# An antibody Fv against a PTS EIIA type-4 domain

The starting design is an antibody Fv that sits across a strand, a loop and the helix that follows them on its target, a PTS EIIA type-4 domain-containing protein from Gemmatimonadota. The sequence shown may be just one domain of that protein.

Target: MSDGVEQETPVRAIVAGHGTFASGIISAVDQITGRGGQFVAFSNTGLGLDDIQGTLAAALDASHARVIFTDLPAGSCTMAVRRMIRDRPGVLLVTGINLSLLLDFAMQDDADPAHAVQAALDRGRASMVVHGA

Starting Fv: VH: EVQLQESGPSLVKPSQTLSLTCSVTGDSVTSGLWSWIRKFPGNKLEYMGYILQFGVIVYHPSLKSRISITRDTSKNQYYLQLNSVTTEDTATYYCASLEGDVWGAGTTVTVSS VL: DIVLTQSPATLSVTPGDSVSLSCRASQSVDDDLHWYQQKSHESPRLLIKYVSQSMSGIPSRFSGSGSGTDFTLSINSVETEDFGMYFCQQSLYSPRTFGGGTKLEIK

Computed backbone of the complex, before any changes:
């Protein structure tokens, strides 16, 4: 592998979730890869739907992020993002993420967000197996 | 322990700007979510506006044209400005954490000529 | 705006009575409904968040229940220190709104 040292990484994605989910999963990506700087963490703690939607919209507008990851397939973060992105072509939502999914996304340098997201999703789904059954 | 304290004038003339300060101790003004709430004569409470993450500020729609909420990280304070006040703005003004677990003591502001 | 309607407006009771205070929302606020107490010359005090989660230091005689549009604050065996105003407040939708309050007063 001939990767160089990353000097500066623009924010590629926002991670949104309950409690410390977003900051926690980003910290794990950073510990494993050194690439946690690609993500902005958002917590829904204390916030209702309208405040979540407005805050995430501001975070998108202040960055170059084209992908939003959420902790659950439903819930206030996911609903707020679904409302917001209807009028924002090119912004993708990936729900119910796990660490393997986010790790794969962080290691990809693919400029096409849709391709990167699909590859990360495939890896995240494949990582969930049952042993001892 | 987080503590909040309001300061500012107790009397403001109609058409002037009401300016209040909330001093925050025990937490950073940049790490918390903070609000301004007022209580009218007759016990009606109103969220005037509040500070969210990433510098987002939400204002009550009825106040949006004349309200401003700002913060100063070096002084660990946040501020309320309410322009063009009328006697209907007479109220007790509180600063509070957005979750409502910490409140200032409140400051009563009378708008009168 | 979400309107929160509190009833009754005034509740006159003798210490030792048990009471229920009602809060009704003009549309569902899920479980994003909170209860505050305000005694004379004091700031509001958060009693219960998210319908039923008691804040630290709140006496066990206070409890909350409900969901969606109908919520109740119950006080089991009212004590003299409990007299004052009680407000519900929703945080799901902007603007965040308070109810009109229930005054709990001595008979």
């Amino acid at each position: 592998m001939s990767d160089g040292v990353e000097q500066e990484t623009p924010v590629r994605a926002i991670v949104a979730g309950h409690g410390t989910f977003a900051s926690g999963i980003i910290s794990a990506v950073d510990q494993i890869t050194g690439r946690g700087g690609q993500f902005v963490a958002f917590s829904n703690t204390g916030l209702g739907l309208d405040d979540i939607q407005g805050t995430l919209a501001a975070a998108l507008d202040a960055s170059h992020a084209r992908v939003i990851f959420t902790d659950l397939p439903a819930g206030s973060c996911t609903m707020a993002v679904r409302r917001m992105i209807r009028d924002r072509p090119g912004v993708l939502l990936v729900t119910g993420i796990n660490l393997s999914l986010l790790l794969d996304f962080a290691m990809q340098d693919d400029a096409d967000p849709a391709h990167a997201v699909q590859a990360a999703l495939d890896r995240g789904r494949a990582s969930m197996v049952v042993h001892g059954a | 322990e987080v503590q909040l304290q309001e300061s500012g004038p107790s009397l403001v003339k109609p058409s002037q700007t009401l300016s209040l300060t909330c001093s925050v101790t025990g937490d950073s003004v940049t790490s918390g979510l903070w609000s301004w709430i007022r209580k009218f004569p007759g016990n009606k409470l109103e969220y005037m506006g509040y500070i969210l993450q990433f510098g987002v500020i939400v204002y009550h729609p009825s106040l949006k044209s004349r309200i401003s909420i700002t913060r100063d990280t070096s002084k660990n304070q946040y501020y309320l400005q309410l322009n063009s006040v009328t006697t209907e703005d007479t109220a007790t003004y509180y600063c509070a954490s957005l979750e409502g677990d910490v409140w200032g003591a409140g400051t009563t502001v009378t708008v009168s000529s | 705006d979400i309107v929160l309607t509190q009833s009754p407006a005034t509740l006159s009771v003798t210490p030792g009575d048990s009471v229920s205070l009602s809060c009704r929302a003009s549309q569902s606020v899920d479980d994003d409904l909170h209860w505050y107490q305000q005694k004379s010359h004091e700031s509001p005090r958060l009693l219960i968040k998210y319908v039923s989660q008691s804040m630290s230091g709140i006496p066990s005689r206070f409890s909350g229940s409900g969901s969606g549009t109908d919520f109740t604050l119950s006080i089991n065996s009212v004590e003299t220190e409990d007299f004052g105003m009680y407000f519900c407040q929703q945080s799901l939708y902007s603007p965040r709104t308070f109810g009109g309050g229930t005054k709990l007063e001595i008979k």

The structures and outcomes here are all predictions, with no measured affinities behind them. Numbering is sequential along each chain and follows no antibody scheme. Binder residues are labelled heavy or light.

CDR-H2 covers the strand and one face of the helix. Heavy Q53 rests on target F42 and hydrogen-bonds to the backbone of target S43, while heavy F54 lies against target V40, F42, T55 and A59. Heavy V56 also meets target T55. Heavy Y50 and L52 both press against target D51, with the tyrosine adding a hydrogen bond. From CDR-H3, heavy E99 leans on target G46 in the loop.

CDR-L3 follows the loop into the helix. Light S91 and L92 make main-chain hydrogen bonds with target G48 and L49, respectively, and light S94 has a backbone hydrogen bond to target D50. Light R96 bonds to the backbone of target G46 and forms a salt bridge with target D51.

Each mutant is made from, and compared with, the best design so far, which we call the reference.

## CDR-H2 beside target D51

In this model, heavy V58T appears to leave the binder no better or worse at binding the target. The valine only grazes target D51. Threonine has a similar shape and offers a hydroxyl, but it settles into no lasting contact. There seems to be little to lose here, and the starting design remains the reference.

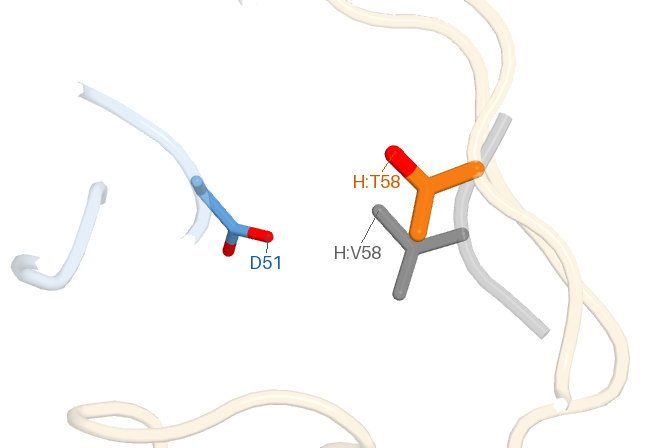
Heavy V58T beside target D51, with the old side chain in gray, the new one in orange and the target in blue. Dashes in these pictures mark polar contacts in a single prediction; the text follows the consensus of the predictions, so the two can differ.

If the binder takes on heavy Y50F, its engagement with the target is predicted to be severely impaired. The tyrosine lies against target D51 and hydrogen-bonds to it, whereas the mutant cannot be placed reliably on the target. Phenylalanine keeps the ring and lacks only the hydroxyl, so the likely cause is that the aspartate loses a donor it needs when covered by the binder. The tyrosine stays.

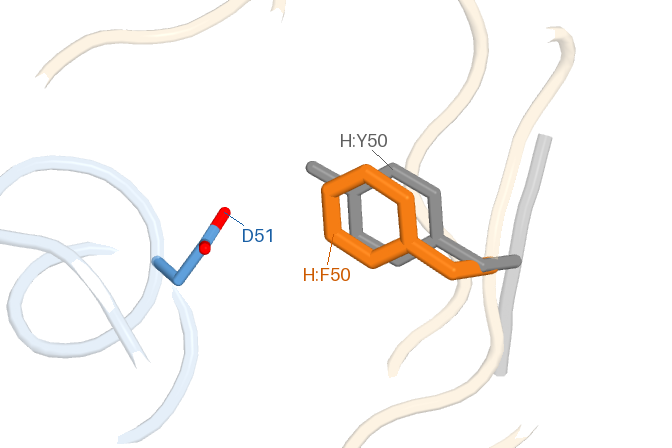
Heavy Y50F and target D51.

## CDR-L3 beside target D50

The light Y93F change seems to do nothing for predicted binding. This is the same loss of a hydroxyl, but here the tyrosine merely brushes target D50, and so does the phenylalanine. With no hydrogen bond to the target at stake, the hydroxyl appears dispensable. The reference is unchanged.

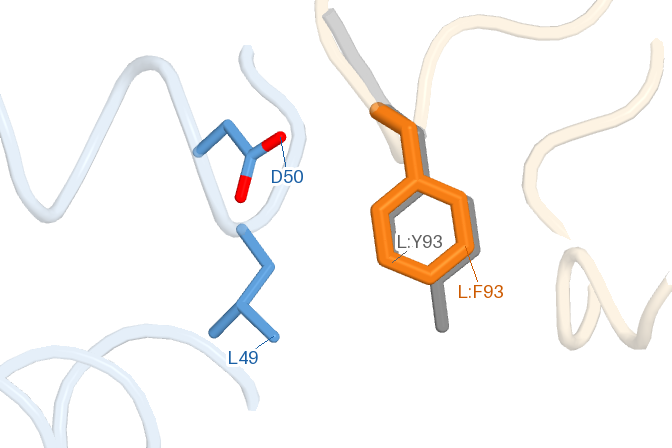
Light Y93F near target L49 and D50.

Computationally, the binder carrying light Y93R binds more favorably than the reference. Where the ring made glancing contact, arginine lies along target D50 and forms a salt bridge with it. It also comes close to the positive charge of target R83, but the new ion pair apparently outweighs any repulsion. This mutant becomes the reference.

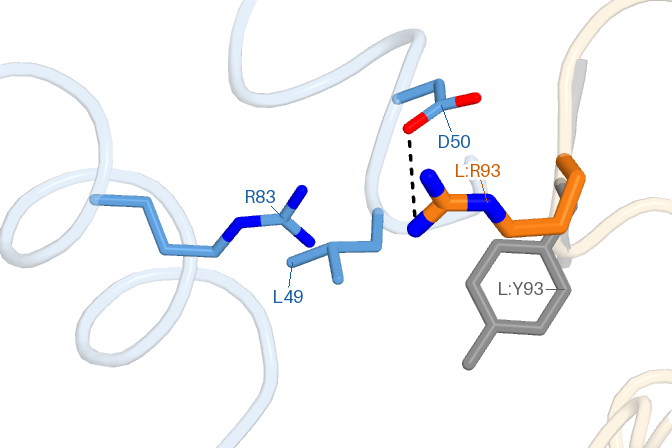
Light Y93R with target L49, D50 and R83.

## The heavy chain beside the helix and loop

Tried again with light R93 in place, heavy V58T still appears to leave modelled binding no better or worse. As before, the valine's faint touch on target D51 gives way to a threonine with no persistent partner. The position looks peripheral in both backgrounds, and the substitution is not kept.

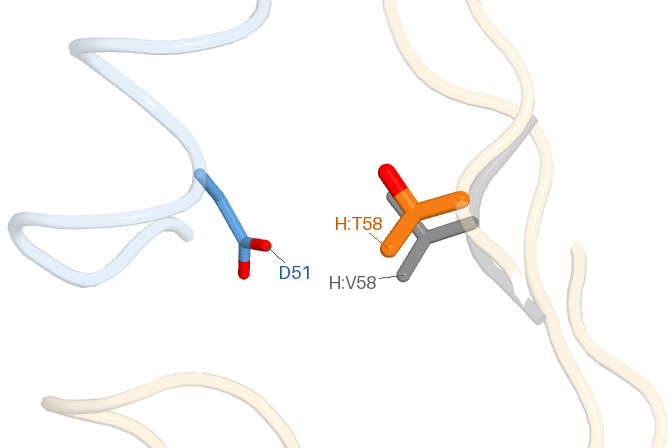
Heavy V58T beside target D51.

With heavy L98H, engagement with the target is expected to be impaired. This CDR-H3 leucine only skims target G46 and L47. Histidine sits more firmly against both and hydrogen-bonds to the backbone of G46, and heavy Q53 gains a bond to the backbone of target A41. The contacts do not explain the loss. Burying a polar ring may cost more than the new bonds repay, but that is conjecture. Leucine is retained.

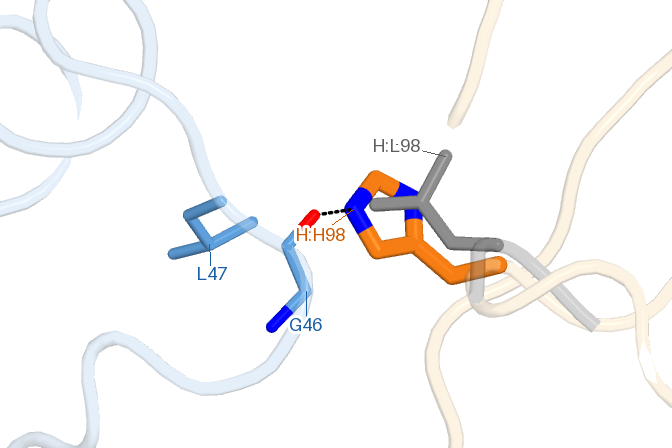
Heavy L98H with target G46 and L47.

## Around target D51 and the neighboring strand

The light R96E change seems to hurt predicted binding badly. Arginine ties the target's loop to its helix, bonding to the backbone of G46 and pairing with D51. With glutamate, the model finds no dependable arrangement of the complex. Glutamate can supply neither interaction, and it would probably put a negative charge beside the aspartate. The reference keeps its arginine.

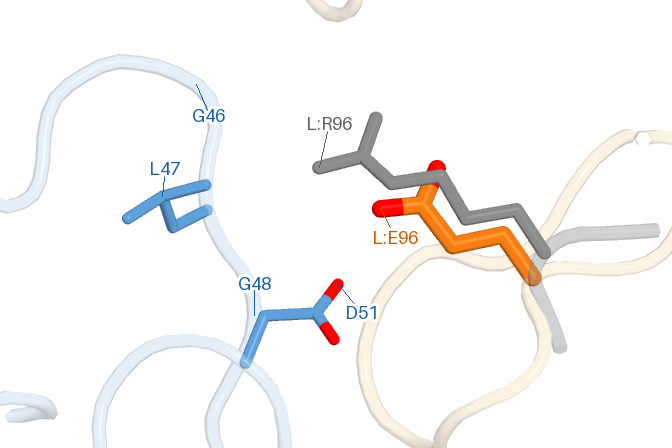
Light R96E with target G46, L47, G48 and D51.

The binder carrying heavy L52T is computed to bind far less favorably than the reference. Leucine lies against target D51, and the threonine mutant has no trustworthy docked position. A hydroxyl might seem a good partner for an aspartate, but threonine is shorter and branches closer to the backbone. The leucine's fit probably matters more than polarity, and it stays.

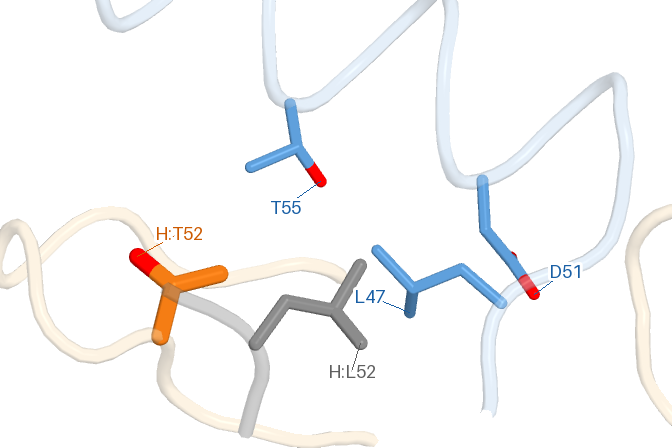
Heavy L52T with target L47, D51 and T55.

In this model, heavy F54Q appears to make the binder worse at binding the target. The phenyl ring spans a largely nonpolar patch formed by target V40 and F42 on the strand and T55 and A59 on the helix. Glutamine gives up that packing and makes a hydrogen bond to the backbone of target A41. This is evidently a poor exchange for covering a hydrophobic surface, so phenylalanine remains.

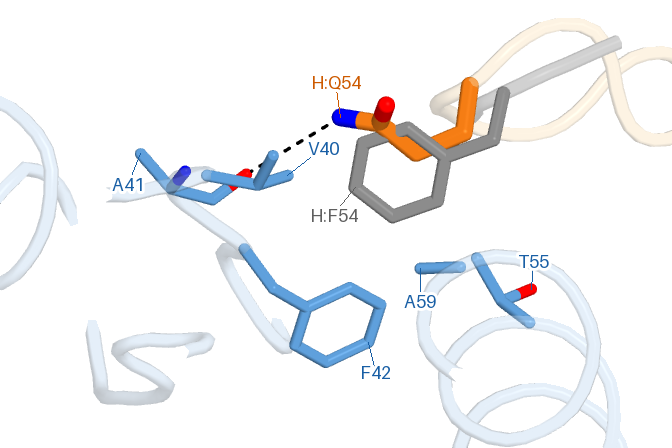
Heavy F54Q with target V40, A41, F42, T55 and A59.

If the binder takes on light R96T, its predicted engagement is impaired. The short, neutral threonine holds no stable contact with the target, so the bond to the target G46 backbone and the salt bridge to D51 both go. Light S94 picks up a hydrogen bond to target D51, but this does not make up the difference. The loss is milder than with glutamate, which suggests that removing arginine costs something and reversing the charge costs more. The substitution is dropped.

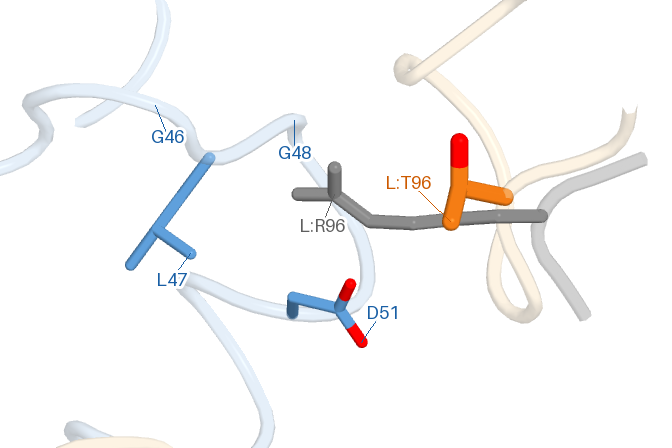
Light R96T with target G46, L47, G48 and D51.

The heavy L52Y change seems to hurt greatly in the calculation. The leucine's contact with target D51 is replaced by no interaction we can trust, because the mutant's placement is uncertain. Tyrosine serves that aspartate well from heavy position 50, but here the ring may be too bulky or the wrong shape. The reference stands.

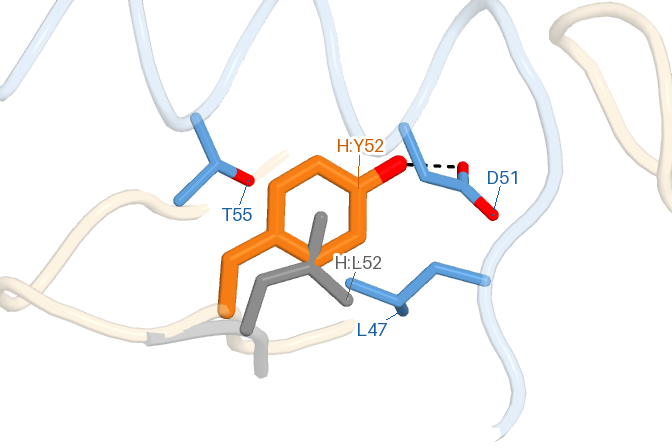
Heavy L52Y with target L47, D51 and T55.

## CDR-L3 and CDR-H2 at the start of the helix

Computationally, the light S91V mutant binds comparably to the reference. Serine's main chain hydrogen-bonds to that of target G48, while valine only brushes target G48 and D51. The bond is lost without evident cost, so it probably contributes little. With nothing gained, the serine stays.

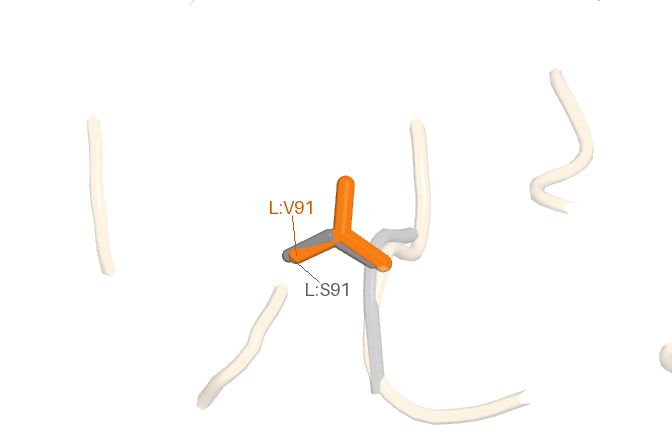
Light S91V, with no target residue near enough to be drawn.

Heavy L52F appears to leave the modelled binder much worse at binding the target. Leucine's packing against target D51 again gives way to a complex that cannot be positioned with confidence. Phenylalanine is hydrophobic and has no hydroxyl, so unwanted polarity cannot account for all the losses here. Shape is the likelier explanation, and leucine is kept.

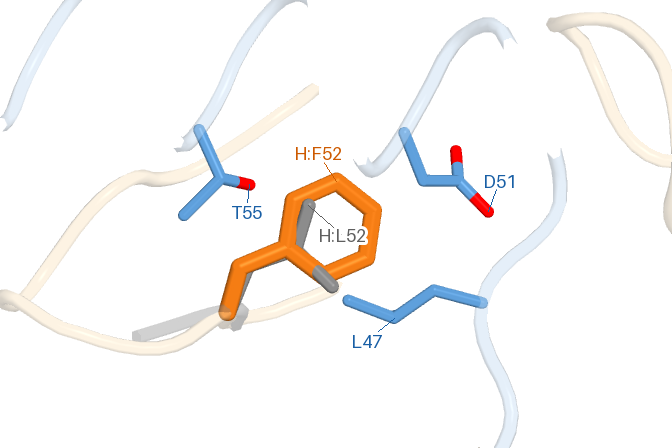
Heavy L52F with target L47, D51 and T55.

With heavy L52S, engagement is likewise predicted to be severely impaired. Serine removes most of the side chain that rested on target D51, and no reliable binding mode emerges. Smaller polar residues and larger aromatic ones have now both fared badly, which points to a space closely matched to leucine. The reference is unchanged.

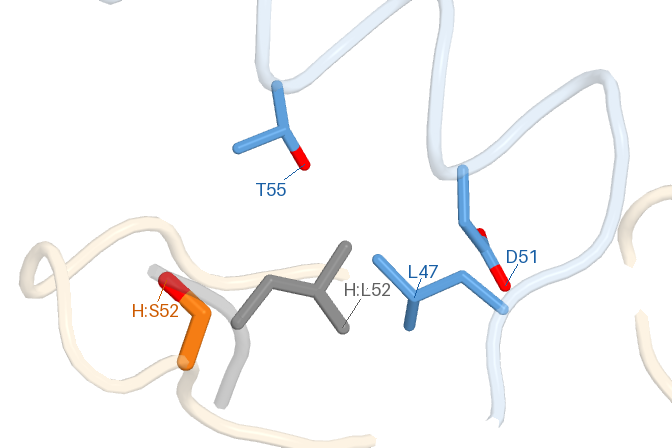
Heavy L52S laid onto the earlier design's pose, with target L47, D51 and T55.

## CDR-L3 along the loop and helix

The light R93K change seems to hurt predicted binding. Arginine lies against target D50 and forms a salt bridge, whereas lysine makes only fleeting contact. The proximity to target R83 disappears too, without rescuing the mutant. Positive charge alone is apparently insufficient, and the reach and broad hydrogen-bonding edge of the guanidinium probably matter. Arginine stays.

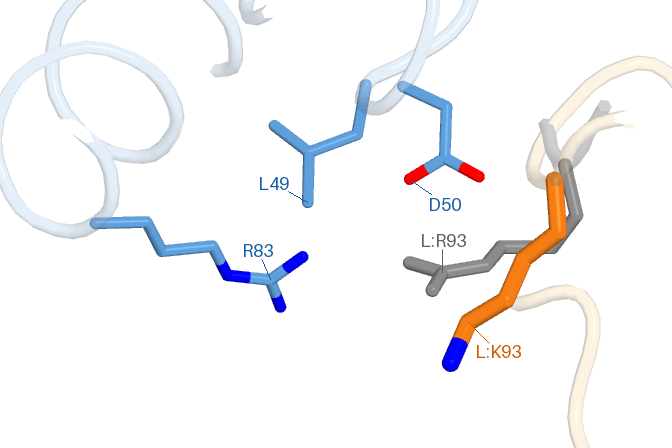
Light R93K with target L49, D50 and R83.

The binder carrying light S94R is computed to bind more favorably than the reference. Arginine preserves the backbone hydrogen bond that serine made to target D50, and its long side chain now rests against that residue and forms a salt bridge with target D51. Heavy V56 loses its contact with target T55, but the added packing and charge pairing seem to more than compensate. This mutant, which also carries light R93, becomes the reference.

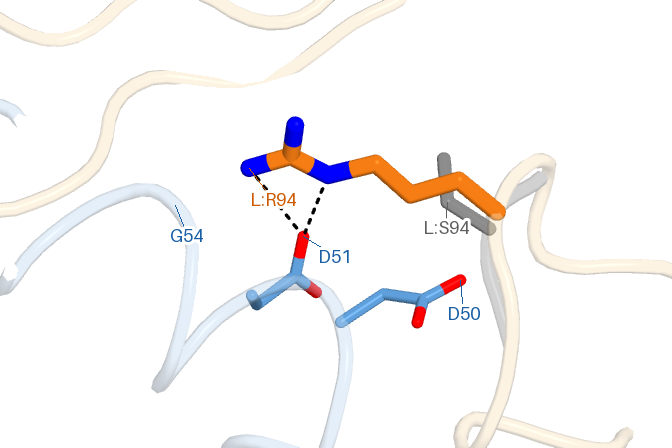
Light S94R with target D50, D51 and G54.

In this model, light S91A appears to leave binding no better or worse. In the current reference the serine only grazes target G48, and alanine does the same. Together with the valine result, this suggests that the hydroxyl does little for the interface. The substitution is not carried forward.

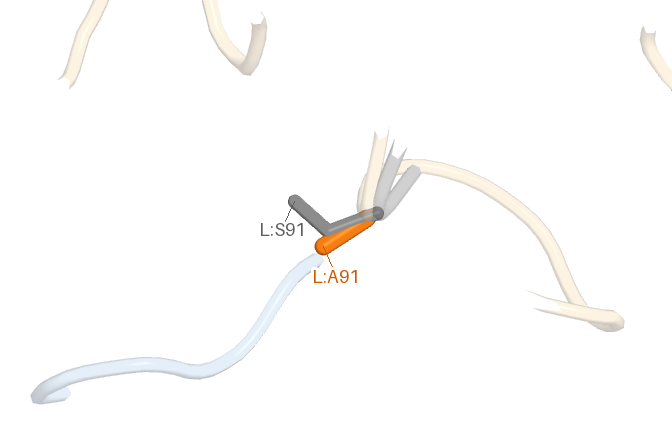
Light S91A, with no target residue near enough to be drawn.

## The whole interface

The best design carries light Y93R and S94R with an unchanged heavy chain. It is predicted to bind far better than the starting design, although confidence in its modelled interface is only moderate.

Final Fv: VH: EVQLQESGPSLVKPSQTLSLTCSVTGDSVTSGLWSWIRKFPGNKLEYMGYILQFGVIVYHPSLKSRISITRDTSKNQYYLQLNSVTTEDTATYYCASLEGDVWGAGTTVTVSS VL: DIVLTQSPATLSVTPGDSVSLSCRASQSVDDDLHWYQQKSHESPRLLIKYVSQSMSGIPSRFSGSGSGTDFTLSINSVETEDFGMYFCQQSLRRPRTFGGGTKLEIK

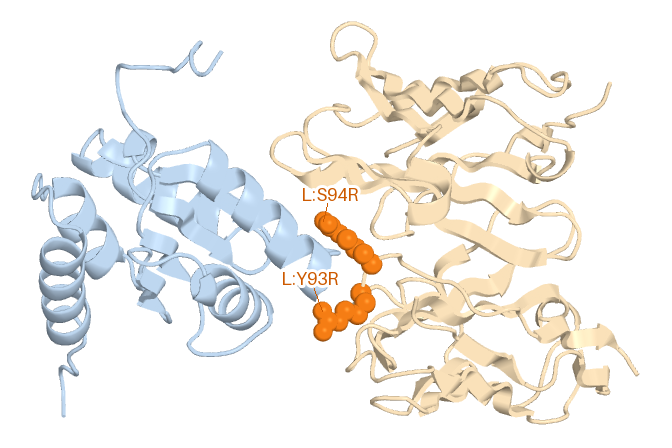
The final complex, with the target in pale blue, the binder in pale orange and the side chains that differ from the start as orange spheres.

The predictions favor a binder built around the target's neighboring aspartates, D50 and D51. Arginine at light 93 pairs with D50, and arginines at light 94 and 96 pair with D51, with light R96 also holding the backbone of target G46. On the heavy side, target D51 wants the hydroxyl of a tyrosine at position 50 and the close fit of a leucine at position 52. The nonpolar patch between strand and helix favors a hydrophobic ring at heavy 54.

Further contacts surround this core. Heavy Q53 lies on the strand, heavy L33 and E99 rest on target L47 and G46, respectively, and the main chain of light L92 bonds to those of target L49 and D50. None of these positions was varied, so their importance is untested. Heavy 58 and light 91 tolerate the modest substitutions tried, without predicted benefit.

The predictions argue against removing the heavy Y50 hydroxyl, putting a small polar or aromatic residue at heavy 52, or shortening light R96 and especially reversing its charge. They also disfavor lysine in place of light R93, and trading a nonpolar side chain for a backbone hydrogen bond, as with glutamine at heavy 54 or histidine at heavy 98.